Client: How can a nanobody grip a largely helical surface where greasy side chains lie among charged and polar ones? My target is ribonuclease VapC from Bacillota.

The target sequence: MVMLDTNILVYAIRHPGDAINDVLAEHVANDICISSITYGELEYGVCKSSNPEQNRQALRQMLSGIPILDFDWRAAEHFGDIFADLERRDQRIGERDMLIAAHARSLGYTLVTNNTREFSRVDGLIVVDWLKRE

The starting nanobody: QVQLQESGGGLVQAGGSLRLSCAASGSISSIQGRGWYRQAPGKQRELVAVIFLDNTNYADSVKGRFTISRDNAKNTVYLQMDSLRPEDTAVYYCNAYNIFRPGDGYWGQGTQVTVSS

The two are predicted to dock like this:
């Protein structure tokens, strides 16, 4: 099971027909999830939009069959650890990114992101970039 | 099922403008993102613009000249094409897509845009 970060989803939406869509289609049935934190970021876009009801239906249809995992107290423990560690090292990343990293690490899941430079700062997190190809 | 119908193509002189329309009908709740592609004779189909929610993206060749927009009440997506050049001559196709399920995507029949010098 892999967790997608928000940036991968936004990229795939903005670049239909890119190779990333083939990779996503191969994994969608069995291997992909998103954090409720990522859903919240997408829902923010819906709430800002000119027609929230129709856009929410579109978002839910896009995510149909993709598990949206609740950010629980175990993920919150990992968040505290990650935040304190990155702060000590003066290597903070965005707060929502820390929440997503904490969620993936708490589950033992690989995080799929194109922001590998920042997420690689998180100890104990396996990070992969599905946008990079040979 | 979703059905897409393009309109608004035609012949225009370089520097002119056209507005393409893509009306969607059928089960609108299955439409994820909307886009415009184009294909010139002997070339591969290329992405022109996409819109999902209010997030847009454009091919580099059309940035600043083309604008995608939508009217949710009419289930219609528009492509405003300004400062047209002969290189923009192509059949323009609208598309509705799902990034996780490519088989759920839909295409219109296409509308011809011809830009004369």
């Amino acid at each position: 099971m892999v967790m997608l970060d928000t940036n991968i989803l936004v990229y795939a939406i903005r670049h239909p027909g890119d190779a990333i869509n083939d990779v996503l289609a191969e994994h969608v049935a069995n291997d992909i999830c998103i954090s409720s934190i990522t859903y919240g970021e997408l829902e923010y876009g819906v709430c800002k939009s000119s027609n929230p009801e129709q856009n929410r239906q579109a978002l839910r249809q896009m995510l149909s069959g993709i598990p949206i995992l609740d950010f629980d107290w175990r993920a919150a423990e990992h968040f505290g650890d990650i935040f304190a560690d990155l702060e000590r090292r003066d290597q903070r990343i965005g707060e929502r990114d820390m929440l997503i990293a904490a969620h993936a690490r708490s589950l033992g899941y690989t995080l799929v992101t194109n922001n590998t430079r920042e997420f690689s700062r998180v100890d104990g997190l396996i990070v992969v970039d599905w946008l990079k190809r040979e | 099922q979703v059905q897409l119908q393009e309109s608004g193509g035609g012949l225009v002189q370089a520097g002119g403008s056209l507005r393409l329309s893509c009306a969607a009908s059928g089960s609108i709740s299955s439409i994820q993102g909307r886009g415009w592609y184009r294909q010139a004779p002997g070339k591969q189909r290329e992405l022109v613009a996409v819109i999902f929610l209010d997030n847009t993206n454009y091919a580099d060749s059309v940035k600043g000249r083309f604008t995608i927009s939508r009217d949710n009440a009419k289930n219609t997506v528009y492509l405003q094409m300004d400062s047209l050049r002969p290189e923009d001559t192509a059949v323009y196709y609208c598309n509705a897509y799902n990034i996780f399920r490519p088989g759920d995507g839909y295409w219109g029949q296409g509308t011809q845009v011809t830009v004369s010098s």

Consultant: It must cover the greasy parts without stranding polar groups away from water. Every structure and change in binding here is computed, not measured. Numbering runs sequentially along each chain, without an antibody scheme, and replacements are always the binder's.

Client: Is there any binding benefit from Leu53Phe in CDR2 with Phe100Pro in CDR3?

Consultant: None; the pair is a predicted liability. Neither the start nor this variant settles into a reliable pose, so contacts cannot explain it. The start remains the current lead.

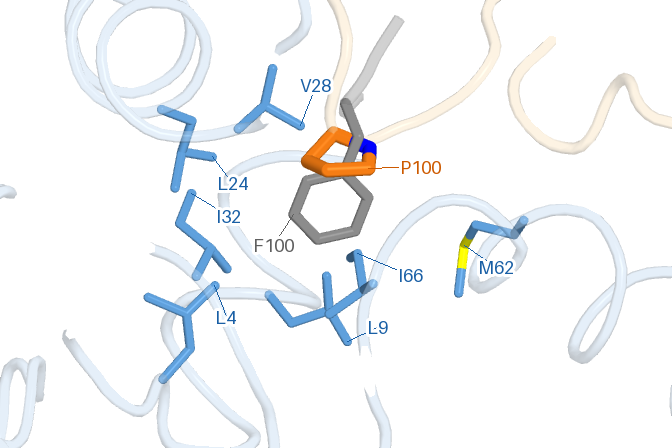
Phe100Pro near target Leu9, Leu24, Val28 and Ile66, with old side chains gray, new ones orange and target residues blue. Dashes in these pictures mark polar contacts in a single prediction; only those that persist from model to model count as bonds in the text.

Client: Would Tyr97His with Asn98Met, both in CDR3, change binding?

Consultant: Yes, it is predicted to be stronger, and both carry forward. A credible pose emerges, with His97 against target Pro16. Met98 makes no lasting contact, so the compact histidine ring is the likelier contributor, though it isn't tested alone.

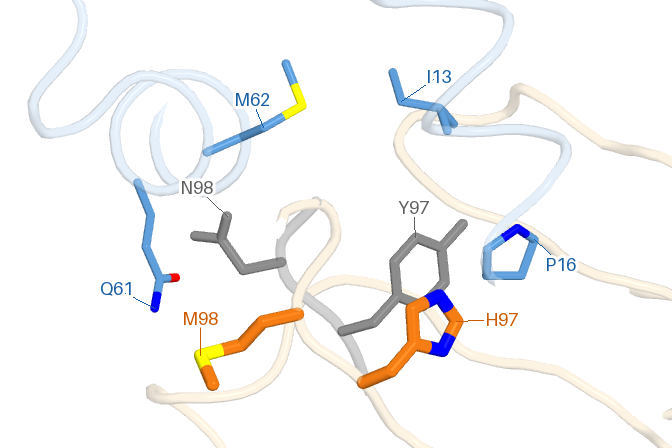
Tyr97His and Asn98Met with target Ile13, Pro16, Gln61 and Met62.

Client: Can the Leu53Ala, Asp54Gly variant out-bind the current lead?

Consultant: No, it is predicted to fall far short. In the lead, Leu53 rests on target Asn55, Ala58 and Leu59, while Asp54 grazes target Ser49 and Asn55. Trimming both leaves no dependable pose, perhaps because this design needs the leucine's nonpolar surface.

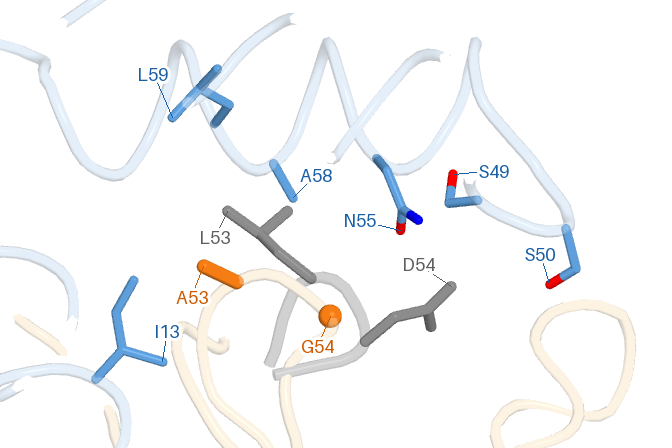
Leu53Ala and Asp54Gly laid onto the earlier pose, near target Asn55, Ala58 and Leu59.

Client: Predict the consequence of Val50Ile in CDR2 with Pro102Leu in CDR3.

Consultant: Probably much weaker engagement. Val50 lies against target Arg14 and Pro16, and Pro102 against target Asn21; the variant has no convincing pose. Isoleucine may crowd its neighbours, or losing proline may loosen the loop.

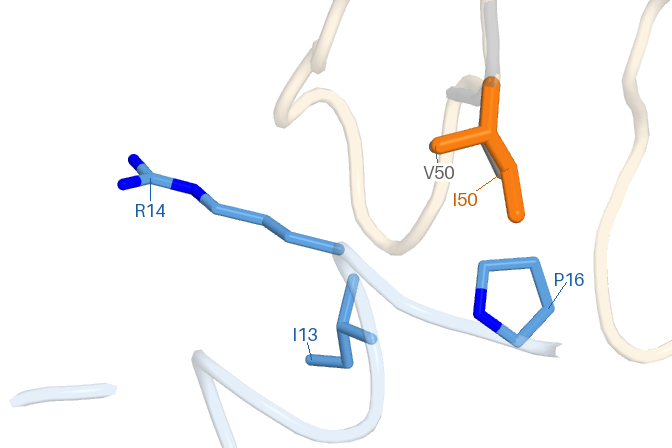
Val50Ile laid onto the earlier pose, beside target Ile13, Arg14 and Pro16.

Client: Any benefit from Gly33Ala in CDR1 with Gly105Asn in CDR3?

Consultant: Yes, a predicted benefit, and both are kept. Neither glycine had a steady contact. Ala33 now brushes target Ile13, while Asn105 rests on target Pro16 and hydrogen-bonds to its backbone. Framework Tyr37 and Leu47 also engage the target's Arg14–Pro16 stretch, although Val50 leaves it and binder Ser29 loses its bond to target Gln61.

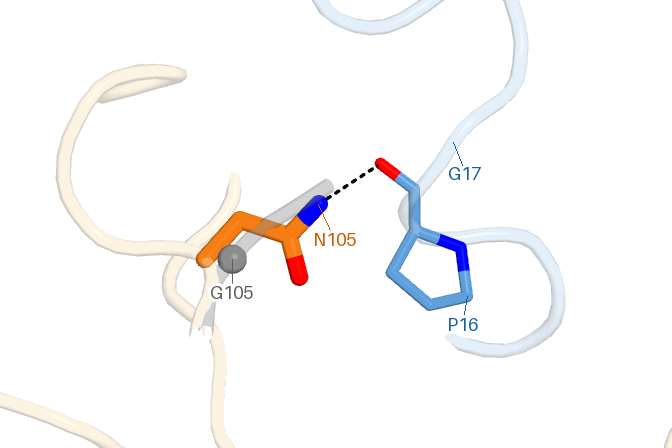
Gly105Asn near target Pro16 and Gly17, with the old binder laid onto the new pose.

Client: Would Leu53Ser with Asn57Gln, both in CDR2, make the binder hold any differently?

Consultant: Yes, far more weakly, by prediction. Leu53 covers target Asn55 and Leu59, and Asn57 hydrogen-bonds to target Arg14. The variant's pose is uncertain. Serine may be too polar beside the target's leucine, or the longer glutamine may misplace its amide.

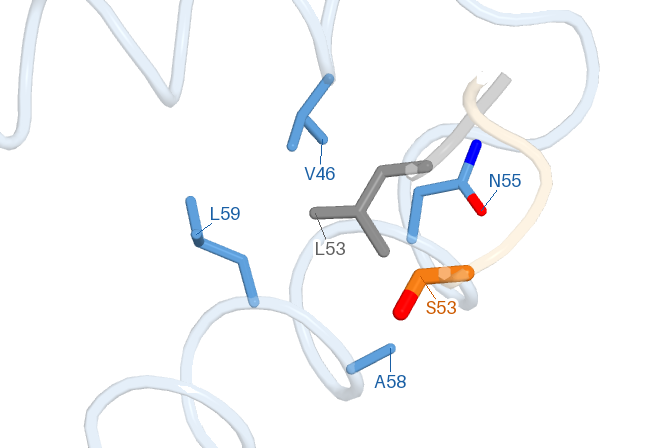
Leu53Ser with target Val46, Asn55, Ala58 and Leu59.

Client: Can Asn95Asp, at the base of CDR3, beat the current lead?

Consultant: No, its computed binding is far weaker, with no trustworthy pose. Asn95 sits against target Pro16. Aspartate has nearly the same shape, so the likely cost is a charge beside a nonpolar ring that cannot compensate it.

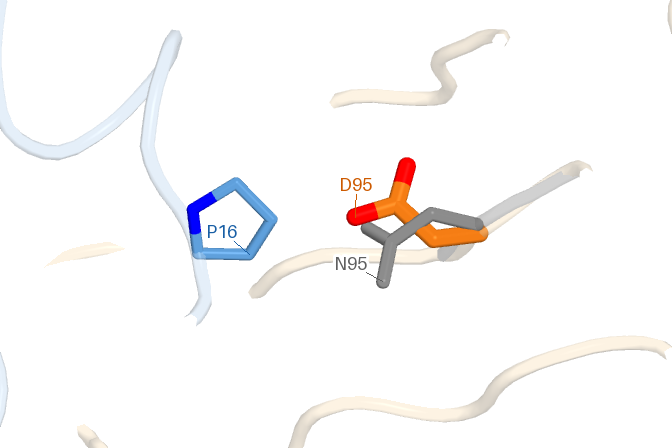
Asn95Asp laid onto the earlier pose, beside target Pro16.

Client: What should Asn57Asp do to engagement?

Consultant: Probably strengthen it, so it joins the lead. The hydrogen bond to target Arg14 becomes a salt bridge, which apparently outweighs losing Asn105's bond to the target Pro16 backbone. This is the same chemical swap as at position 95, but here the charge has a partner.

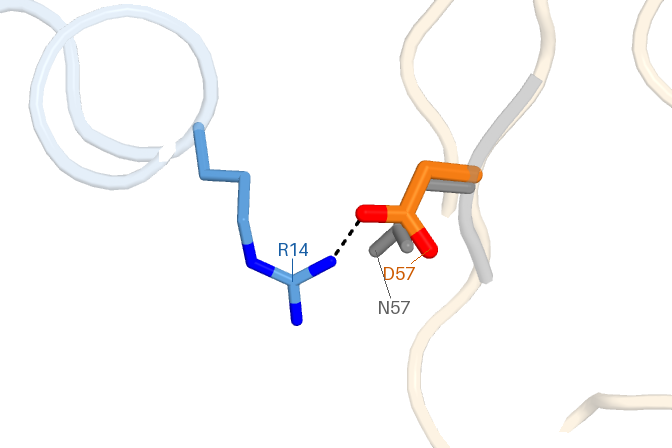
Asn57Asp with target Arg14.

Client: Does binding gain from Asp54Tyr with Asn95Tyr?

Consultant: No, they are a large predicted liability. Asp54's hydrogen bonds to target Ser50 and Asn55 give way to Tyr54 lying on target Gly45 and Val46 and bonding to the target Leu42 backbone. Tyr95 still meets target Pro16, but the pose shifts, and Tyr37 and Leu47 lose their hold. Despite fresh contacts elsewhere, the added bulk seems to dislodge the framework.

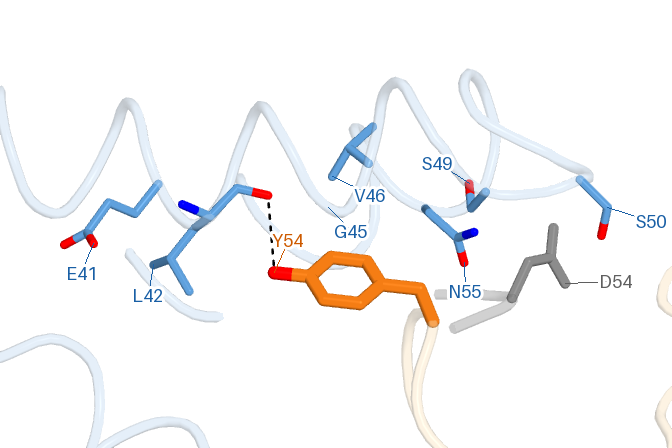
Asp54Tyr among target Leu42, Gly45, Val46, Ser50 and Asn55.

Client: Would His97Ile with Arg101Glu, both in CDR3, alter binding?

Consultant: Yes, it is expected to be much weaker, with no settled pose. His97 nestles against target Ile13 and Pro16 and hydrogen-bonds to the Ile13 backbone, which isoleucine's side chain cannot do. Arg101 only skims target Gln61, but its charge reversal could also matter.

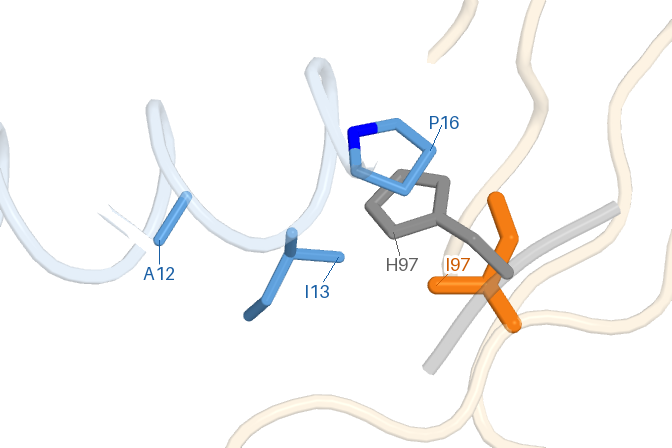
His97Ile beside target Ala12, Ile13 and Pro16.

Client: Can Leu53Ala with Asp54Gly out-bind the lead as it now stands?

Consultant: Yes, it is predicted to, and both carry forward. Ala53 fits against target Ala58 and Leu59. Asp54's bonds go, but Gly54's backbone bonds to target Asn55. Binder Val50 reaches target Ile13 and Asp57 settles against target Arg14, while CDR3 gives up some packing. This pair fared badly before Ala33, Asn105 and Asp57 arrived; perhaps a smaller loop helps only once the binder is anchored elsewhere.

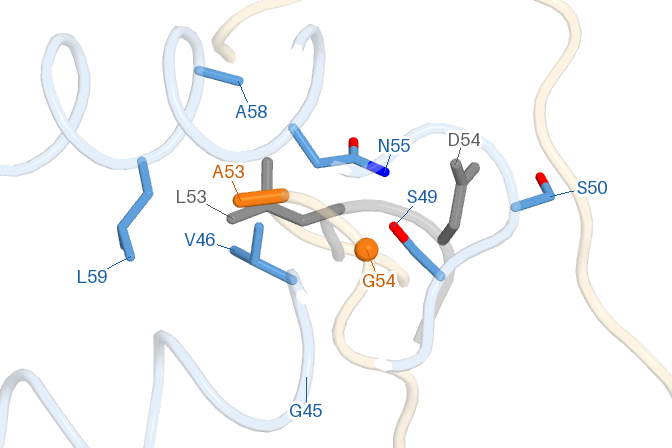
Leu53Ala and Asp54Gly with target Ser50, Asn55, Ala58 and Leu59.

Client: Predict the effect of Ala53Gln with Phe100Tyr.

Consultant: Probably far weaker engagement, with no clear pose. Ala53 faces target Ala58 and Leu59, and Phe100 lies on target Leu24, Val28 and Ile66. Both replacements bring bulk and polarity to greasy surfaces, so either could be responsible.

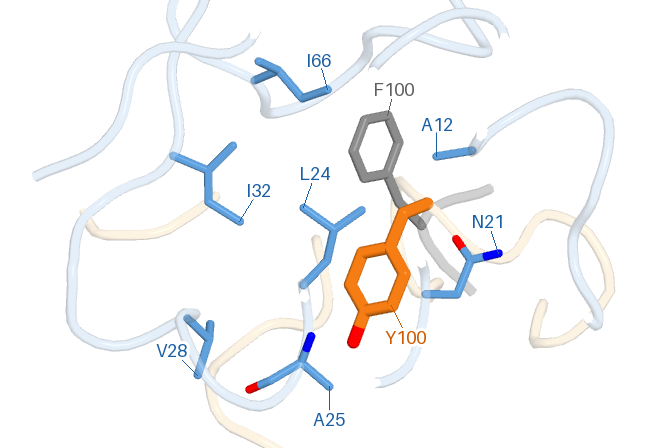
Phe100Tyr among target Leu24, Ala25, Val28 and Ile66.

Client: Any benefit from Asn95Phe with Phe100Glu?

Consultant: None; the predicted loss is large, and the pose becomes unreliable. Glutamate would put a charge in the hydrophobic patch that Phe100 covers. Phenylalanine may also be too big for Asn95's place against target Pro16, as tyrosine may be.

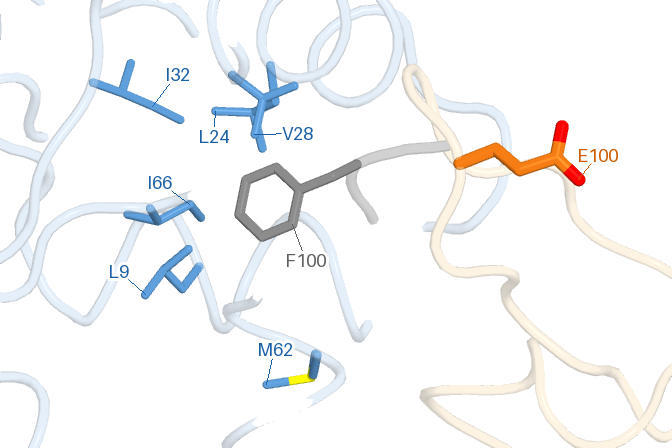
Phe100Glu laid onto the earlier pose, among target Leu9, Leu24, Val28 and Ile66.

Client: Would Ile31Ser in CDR1 with Tyr58Phe in CDR2 leave binding any different?

Consultant: Yes, stronger in the model, and both are adopted. Ile31 had no consistent contact, whereas the smaller Ser31 tucks against target Ala58 and Gln61. Binder position 58 just grazes target Arg14 with either ring. Phe100 also regains target Leu9.

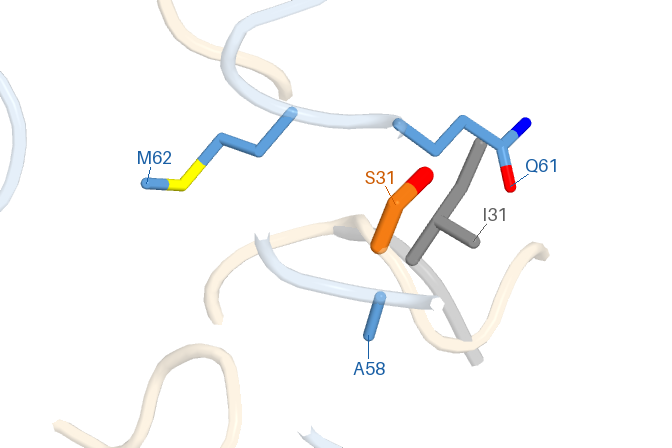
Ile31Ser with target Ala58, Gln61 and Met62.

Client: Can the Phe58Tyr, Met98Asn variant outdo the current lead?

Consultant: No, it is a predicted tie, so the lead stands. Binder position 58 still only brushes target Arg14, and position 98 has no steady contact either way. Pro102 gains target Asn21 while Phe100 loses target Leu9. Unless the two reversions cancel, Ser31 and His97 probably mattered more than their companions.

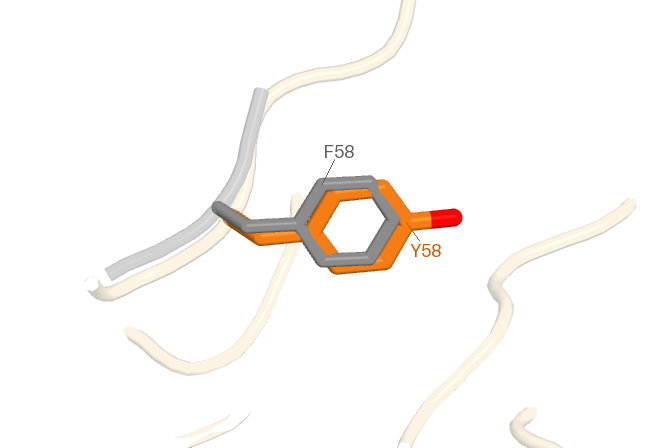
Close-up of Phe58Tyr, with no target residue near enough to draw.

Client: Which design is best overall?

Consultant: The one completed by Ile31Ser and Tyr58Phe. It also carries Gly33Ala, Leu53Ala, Asp54Gly, Asn57Asp, Tyr97His, Asn98Met and Gly105Asn. It is predicted to bind far better than the start, with a confidently modelled interface.

Its sequence: QVQLQESGGGLVQAGGSLRLSCAASGSISSSQARGWYRQAPGKQRELVAVIFAGNTDFADSVKGRFTISRDNAKNTVYLQMDSLRPEDTAVYYCNAHMIFRPGDNYWGQGTQVTVSS

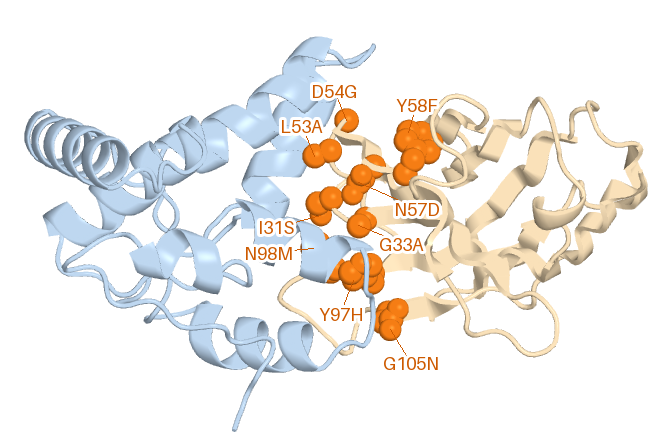
The whole final complex, with the target pale blue, the binder pale orange and side chains that differ from the start as orange spheres.

Client: So what does this target want from a binder?

Consultant: The predictions favor hydrophobic CDR3 side chains, Ile99 and Phe100, over the patch formed by target Leu9, Leu24, Val28, Met62 and Ile66. Along the target's Ile13–Pro16 stretch, they favor rings that both pack and bond to backbone, His97 and Tyr37, with neutral, compact Asn95 alongside and acidic Asp57 pairing with target Arg14.

Against the target helix bearing Asn55, Ala58 and Gln61, they favor small residues, Ser31, Ala53 and Gly54, though the last two help only in the more developed design. Binder positions 58 and 98 appear tolerant.

They disfavor an unpartnered charge at binder position 95. Less certainly, since these replacements come in pairs, they argue against large rings at 54 or 95, polar side chains at 53 or 100, and losing the hydrogen bond at 97.